The surface this binder covers on its target, a DUF4157 domain-containing protein from the Parcubacteria group, is rich in tyrosine and methionine. Helices supply much of it, and strand residues and several loops make up the rest.

Target sequence: MTGFILNTPYTLTGLIVGILSIPTSIGFRKKPYAIVMKIRSFWWAFGYMKNARAMTVGHVVLLSPKIEDRDLEHELVHVQQYERAPLIHPILYYVELMRKGYRNNKYEDEAYRIAGNIYKGK

The starting design is a helical minibinder of 90 residues: GLRRMMRLYRRLSRIFTRMMRRIVRIQVERIRRAIEEGEDPEEVEELLEDFENQLNDVFKSLMVIFFPLELIFRGTDALDELRRRLRRRQ

This is the structural model for those sequences.
């Protein structure tokens, strides 16, 4: 609960981005607490993320039409990462991305390992 | 308070942009060398895919980190402007 509250700025950002992404459904879940939005497109990304299947921003999970098996479970691991390091997780992720690249990023490795989803096309 | 947060925001933005530029330069050179050295086209495609994935994550990460702060600063600037207009109507 405390991590959920502390991540409010990111969760609000995720809701705004989800609404901009043209949502087709919105749901809520527990364990972890997450708002799950099925969206149509990451059109706002200026060509980046054109093949992206899903994204997590705070406690908001955005699922594109391109999602594959177990992609939701993958993104819920990212919600847990936000809960473990509230407020600072995105900075830690960025530093890890810069130090290790995408394939060796420990946060992505954790999510793939736990979820068992397919790496390519993320 | 606010001025300190704005200075921190600007410092972080410059640092993260510098890190991004360095990574782009490294990856472009890595791929350029692979092409010039005649590496297997399949291996070059893997390098290109890794670079694209990294760029997508860089874009996402920068948005997540800086968008909430940008909203706060723009909202604060708008409020200050309205207050200045109110004072000038005396």
């Amino acid at each position: 609960m405390t991590g959920f509250i502390l991540n409010t700025p990111y969760t609000l950002t995720g809701l705004i981005v989800g609404i901009l992404s043209i949502p087709t459904s919105i749901g809520f879940r527990k364990k972890p607490y997450a708002i799950v939005m099925k969206i149509r497109s990451f059109w706002w990304a200026f060509g980046y993320m054109k093949n992206a299947r899903a994204m997590t921003v705070g406690h908001v999970v955005l699922l594109s039409p391109k999602i594959e098996d177990r992609d939701l479970e993958h993104e819920l691991v990212h919600v847990q990462q936000y809960e473990r390091a509230p407020l600072i997780h995105p900075i830690l992720y960025y530093v890890e991305l810069m130090r290790k690249g995408y394939r060796n990023n420990k946060y992505e490795d954790e999510a793939y390992r736990i979820a068992g989803n397919i790496y390519k096309g993320k | 308070g606010l001025r300190r947060m704005m200075r921190l925001y600007r410092r972080l933005s410059r640092i993260f942009t510098r890190m991004m530029r360095r990574i782009v330069r490294i990856q472009v050179e890595r791929i350029r060398r692979a092409i010039e050295e005649g590496e297997d086209p399949e291996e070059v495609e893997e390098l290109l895919e890794d670079f694209e994935n990294q760029l997508n994550d860089v874009f996402k990460s920068l948005m997540v980190i800086f968008f909430p702060l940008e909203l706060i600063f723009r909202g604060t600037d708008a409020l200050d402007e309205l207050r200045r207009r109110l004072r000038r109507r005396q």

All structures here, and all verdicts on whether binding rises, falls or holds, are computed rather than measured. Each mutant is made from the best design so far, called the working design, and compared with it.

M19V shortens a methionine in the binder's first helix that rests against the target's Tyr94 and Met98. The predicted consequence is that binding worsens, so Met19 stays. The mutant cannot be placed reliably on the target, which leaves its contacts unknown. Valine has less reach than methionine and is less comfortable in a helix, and either could matter.

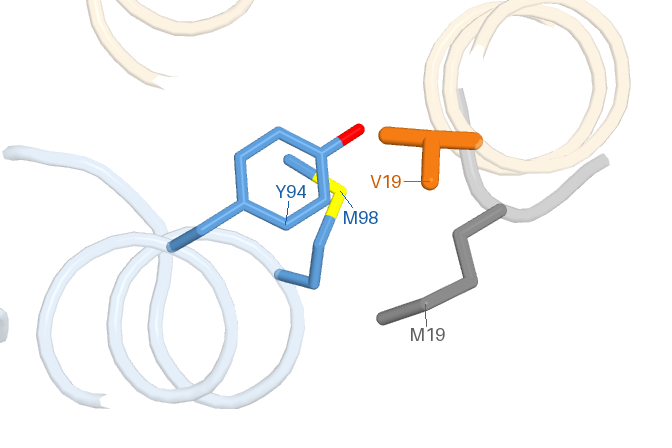
M19V, laid onto the earlier design's pose, with the old side chain in gray, the new one in orange and target residues Tyr94 and Met98 in blue. Throughout, dashed lines are the polar contacts of just the one model drawn; the text follows the consensus of the predictions, so the two can differ.

F59M removes a ring from the second helix, where it lies among the target's Trp44, Ala45, Tyr48 and Met49. Modelling places this mutant level with the working design, and it is not adopted. The methionine keeps only the Tyr48 contact, which suggests that the ring's broader coverage is dispensable here.

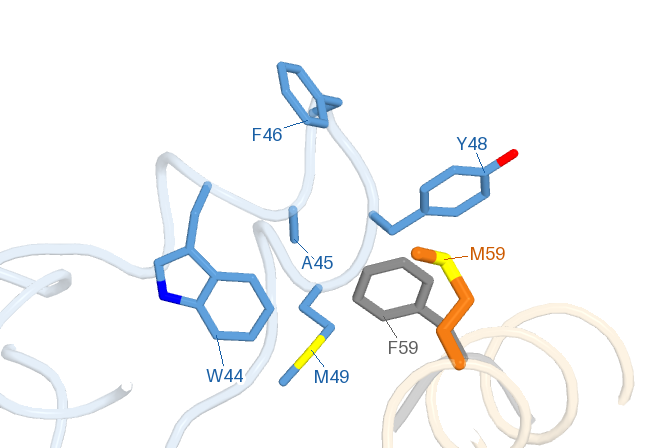
F59M beside target residues Trp44, Ala45, Phe46, Tyr48 and Met49.

I65V trims one carbon from a third-helix isoleucine that meets the target's Pro90, Ile91 and Tyr94. The prediction flags a possible loss of affinity, and Ile65 is retained. No trustworthy bound structure emerges, so looser packing against this hydrophobic patch is only a plausible explanation.

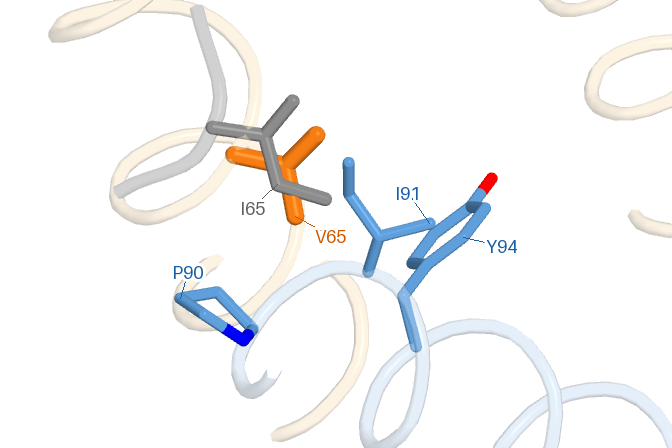
I65V with target residues Pro90, Ile91 and Tyr94.

N56I and K60S come together in the second helix. Binder Asn56 touches the target's Met49 and hydrogen-bonds to its backbone, while binder Lys60 lies along Met49 and Met55. Computed binding worsens, and both replacements are dropped. The mutant's position on the target is uncertain. Isoleucine cannot make a side-chain hydrogen bond and serine lacks lysine's long carbon stem, but the two effects cannot be separated.

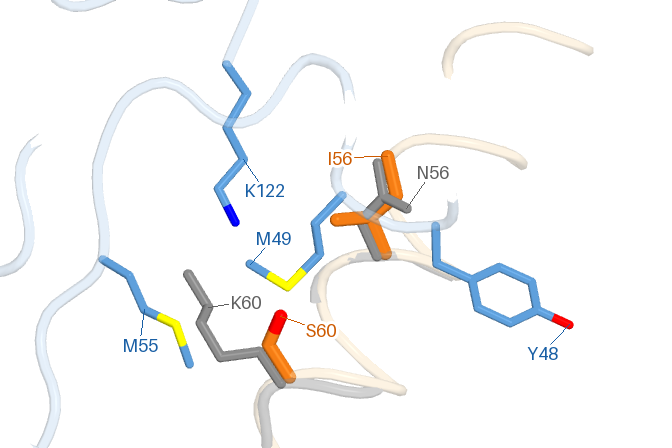
N56I and K60S near target residues Tyr48, Met49, Met55 and Lys122.

L62V and F67S alter a third-helix leucine that touches the target's Tyr94 and a loop phenylalanine that touches its Thr13 and Ile16. The calculation puts the pair below the working design, which stands. Again there is no dependable pose. Losing an aromatic ring or putting valine in the helix could be responsible, as could both.

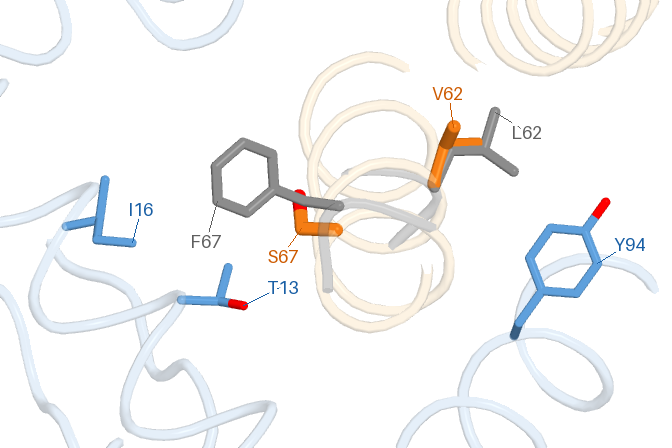
L62V and F67S with target residues Thr13, Ile16 and Tyr94.

I23R and T76Y change a first-helix isoleucine beside the target's Met98 and a fourth-helix threonine with no lasting target contact. The prediction signals a possible affinity gain, and this mutant becomes the working design. Arg23 still leans on Met98, as arginine's carbon stem allows, while Tyr76 finds no steady partner at this stage. These contacts do not explain the gain, and neither replacement can be credited alone.

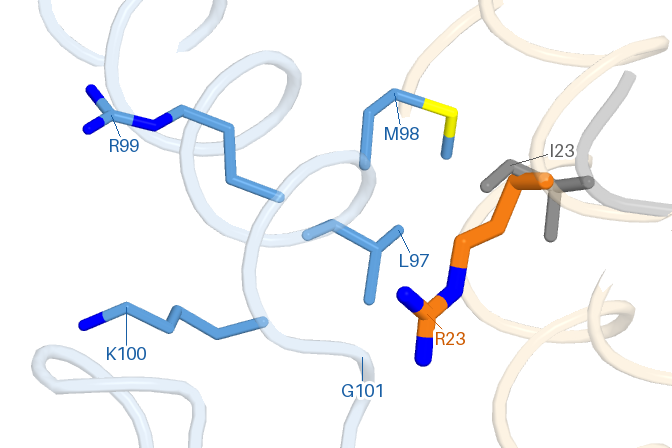
I23R beside the target stretch from Leu97 to Gly101.

D57A is next paired with I65M. Asp57, in the binder's second helix, hydrogen-bonds to the target's Tyr93, nestles among Tyr93, Leu97 and Tyr102, and sits near the like-charged Glu108. Binder Ile65 currently touches the target's Pro90 and Tyr94. Predicted binding holds, and neither replacement is taken forward. Ala57 keeps the packing without the hydrogen bond or the charge, and Met65 adds the target's Ile91. Elsewhere, binder Asn56 loses its bond to target Met49. A level result from a pair could mean two neutral changes or two that cancel.

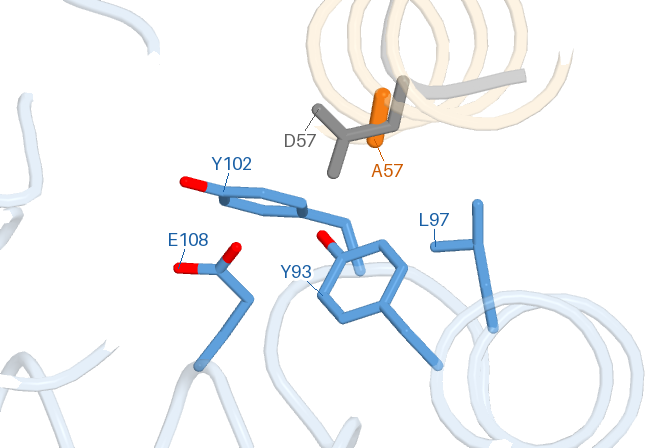
D57A among target residues Tyr93, Leu97, Tyr102 and Glu108.

Q54F replaces a second-helix glutamine that touches the target's Leu97 and hydrogen-bonds to its backbone. Modelling ranks it above the working design, so Phe54 is carried forward. The ring spreads over the target's Leu97, Met98 and Gly101. Binder Arg23 also gains a hydrogen bond to the backbone of target Arg99, while binder Asp50 stops packing against target Arg103. Covering more nonpolar surface probably outweighs the glutamine's lost bond.

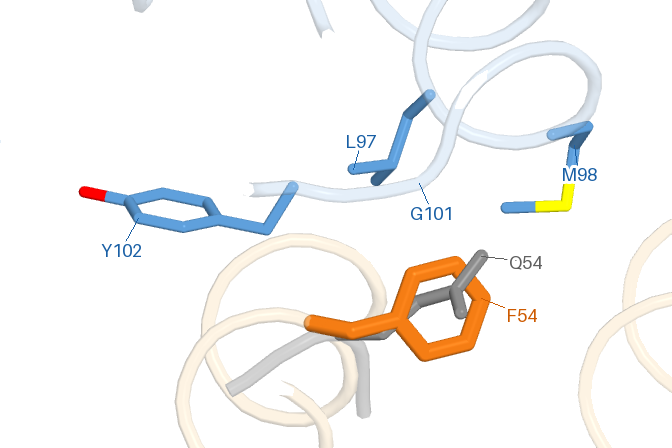
Q54F with target residues Leu97, Met98, Gly101 and Tyr102.

F16M changes a first-helix residue that both presses on the target's Tyr94 and hydrogen-bonds to it through the binder's backbone. The forecast is for little or no change in affinity, and Phe16 stays. Methionine preserves both interactions, although binder Ser61 loses touch with Tyr94. A backbone bond needs no particular side chain, and another sizeable hydrophobic group apparently serves for the packing.

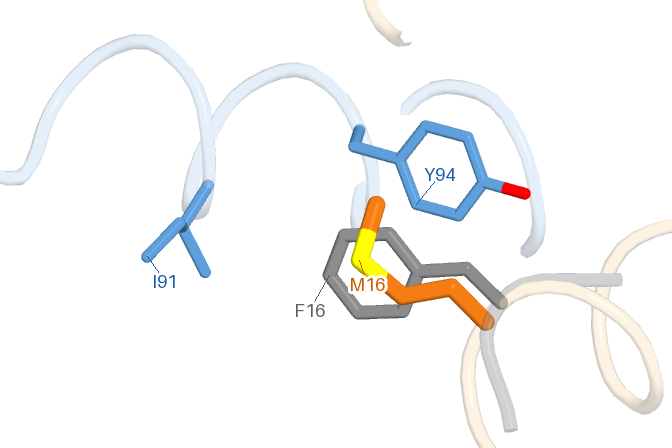
F16M near target residues Ile91 and Tyr94.

M20L, one turn along the same helix, replaces a methionine that only grazes the target's Tyr94 and Met98. Binding is expected to hold, and the working design is unchanged. Leucine settles against Met98, while binder Ser61 again leaves Tyr94. This peripheral position seems to accept either hydrophobic shape.

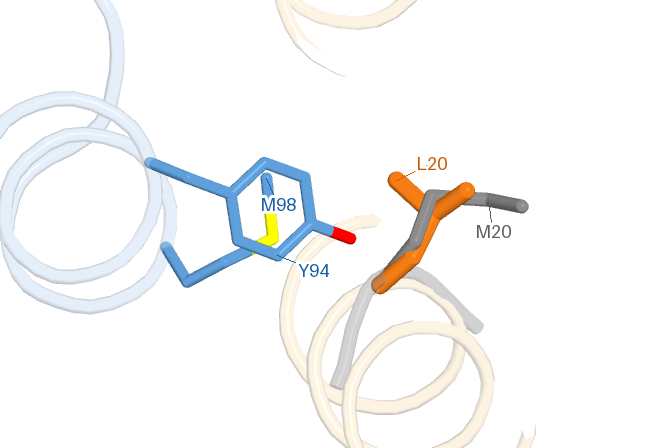
M20L beside target residues Tyr94 and Met98.

K60H exchanges the lysine that lies along the target's Met49 and Met55 and now also hydrogen-bonds to the backbone of its Ala54. The calculation places it level with the working design, so Lys60 remains. Histidine keeps Met55, gives up Met49 and bonds to the backbone of target Thr56 instead. One backbone partner may simply substitute for another.

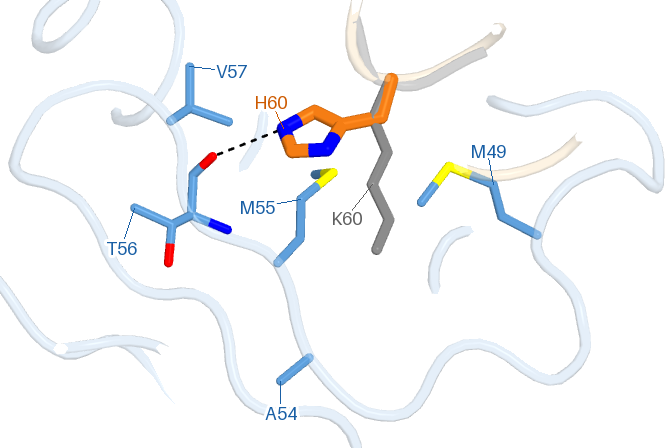
K60H with target residues Met49, Ala54, Met55, Thr56 and Val57.

E42D shortens a second-helix glutamate that has no persistent contact with the target. The prediction suggests essentially unchanged affinity, and the replacement is not kept. Aspartate finds no steady partner either, so a change that preserves the charge presumably has little to act on.

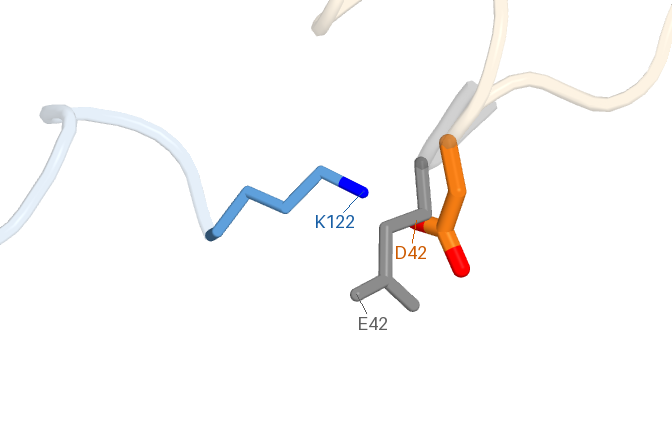
E42D shown with target residue Lys122.

D57A now appears alone. The aspartate still bonds to the target's Tyr93 and sits among Tyr93, Leu97 and Tyr102, close to Glu108. Computed binding improves, and Ala57 joins the working design. Alanine keeps the same packing partners, though binder Ser61 loses its contact with target Tyr94. Removing a negative charge from a snug site near another acid is probably worth more than the hydrogen bond. I65M may have masked this benefit earlier, but Phe54 has arrived since, so the comparison is imperfect.

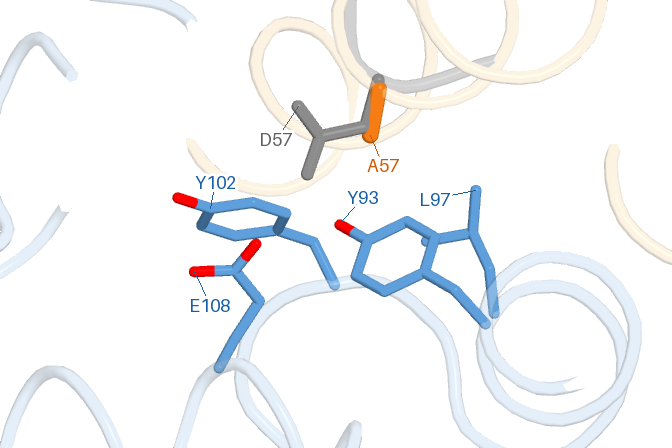
D57A with target residues Tyr93, Leu97, Tyr102 and Glu108.

F54N and K60R replace the ring covering the target's Leu97, Met98 and Gly101, and the lysine that meets its Met49, Met55 and Ala54 near the like-charged Lys122. Modelling ranks the pair below the working design, and both are discarded. Asn54 touches the target's Gly101 and Tyr102, bonding to the latter's backbone. Arg60 keeps both methionines, bonds to target Tyr93 and forms a salt bridge with target Glu108. Meanwhile binder Arg23 and Asp50 lose their bonds to the target's backbone. Uncovering Leu97 and Met98 is a likely cost, consistent with Q54F, though the arginine's share is unknown. Attractive new polar contacts do not guarantee a better design.

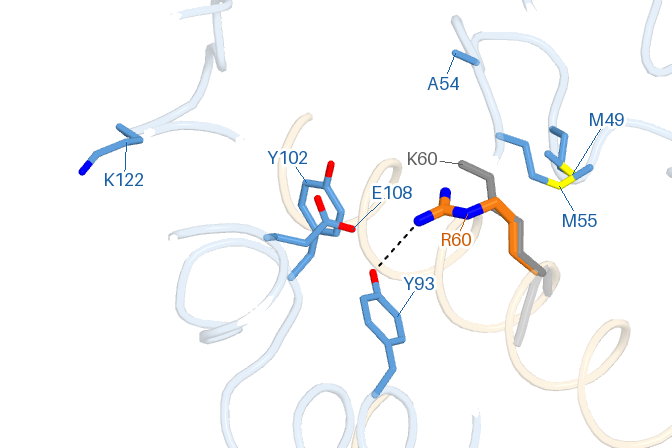
K60R among target residues including Met49, Met55, Tyr93, Glu108 and Lys122.

L62P puts proline at the start of the third helix, in place of the leucine touching the target's Tyr94. The prediction flags a large affinity gain, and Pro62 is adopted. It contacts a different spot, the target's Tyr10 and Pro90, and the effects spread. Binder Asn53 and Asn56 gain hydrogen bonds to target Tyr119 and Asn51, respectively, and binder Met20 meets target Met98. Binder Phe59, Met63 and Val64 release the target's Trp44, Val17 and Tyr10, in that order. Proline restricts the backbone and is often tolerated in a helix's first turn, so it may favor a better seating of the whole segment.

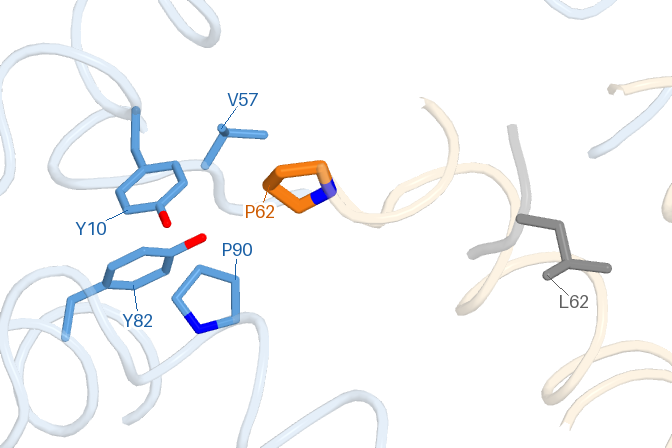
L62P, with the old binder laid onto the new pose, beside target residues Tyr10, Val57, Tyr82 and Pro90.

M19V and P62M change the methionine now resting on the target's Val95 and Met98 and the proline against its Tyr10 and Pro90. Predicted binding worsens sharply, and the working design stands. Val19 reaches only Met98, and Met62 turns to target Tyr94, as leucine did. The new hydrogen bonds of binder Asn53 and Asn56 disappear, while contacts with target Trp44 and Val17 return. This looks like a reversal of the proline's effect, but M19V was unfavorable alone, so both may contribute.

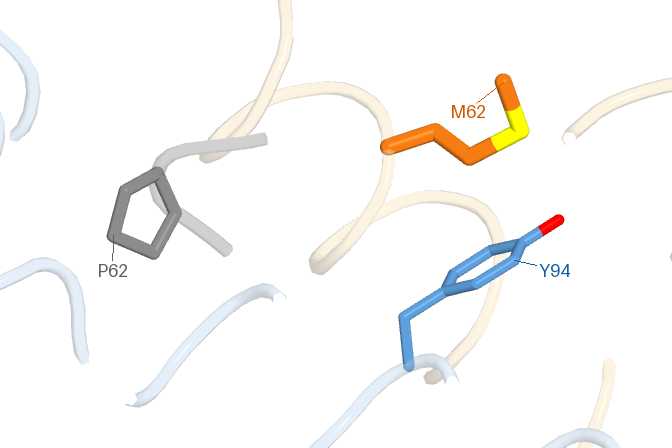
P62M, with the old binder laid onto the new pose, beside target residue Tyr94.

The best design of the series carries I23R, Q54F, D57A, L62P and T76Y. It ranks far above the start in predicted binding, and its interface is modelled with confidence.

Its sequence is: GLRRMMRLYRRLSRIFTRMMRRRVRIQVERIRRAIEEGEDPEEVEELLEDFENFLNAVFKSPMVIFFPLELIFRGYDALDELRRRLRRRQ

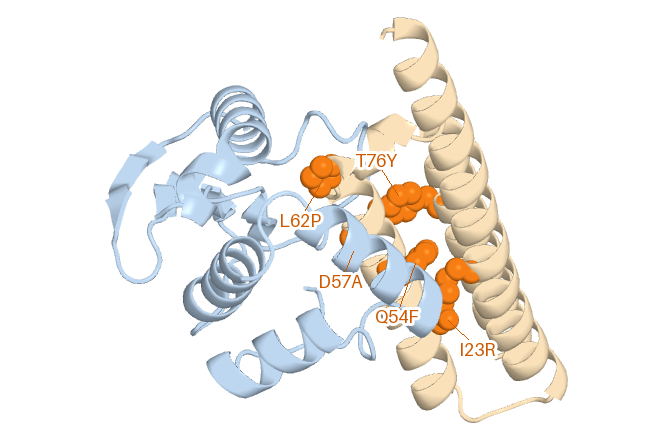
The whole final complex, with the target in pale blue, the binder in pale orange and side chains that differ from the start as orange spheres.

What the predictions favor for this target is hydrophobic coverage of its helix from Pro90 to Met98. Binder Phe16, Met19, Met20 and Phe54 supply much of it. Position 19 does better with methionine than valine, and position 54 with an aromatic ring than a polar amide. Positions 16 and 20 each tolerate another hydrophobic side chain, as does 59 beside the target's Tyr48. In the final model, binder Met63 occupies the Pro90, Ile91 and Tyr94 patch first held by binder Ile65, and binder Phe67 has moved to Tyr94, so early lessons about that segment may not transfer.

Around this core, the predictions favor proline at 62 and a small, uncharged residue at 57. Binder Arg23, Glu49, Asp50, Asn53, Asn56 and Lys60 add hydrogen bonds, with histidine an acceptable alternative at 60. Arg23 and Tyr76, which ends up against the target's Tyr48, are supported only as a pair. The things to avoid are an acid at 57 near the target's Glu108, a shortened side chain at 19, giving up the proline, and trading the cover over the target's Leu97 and Met98 for polar contacts.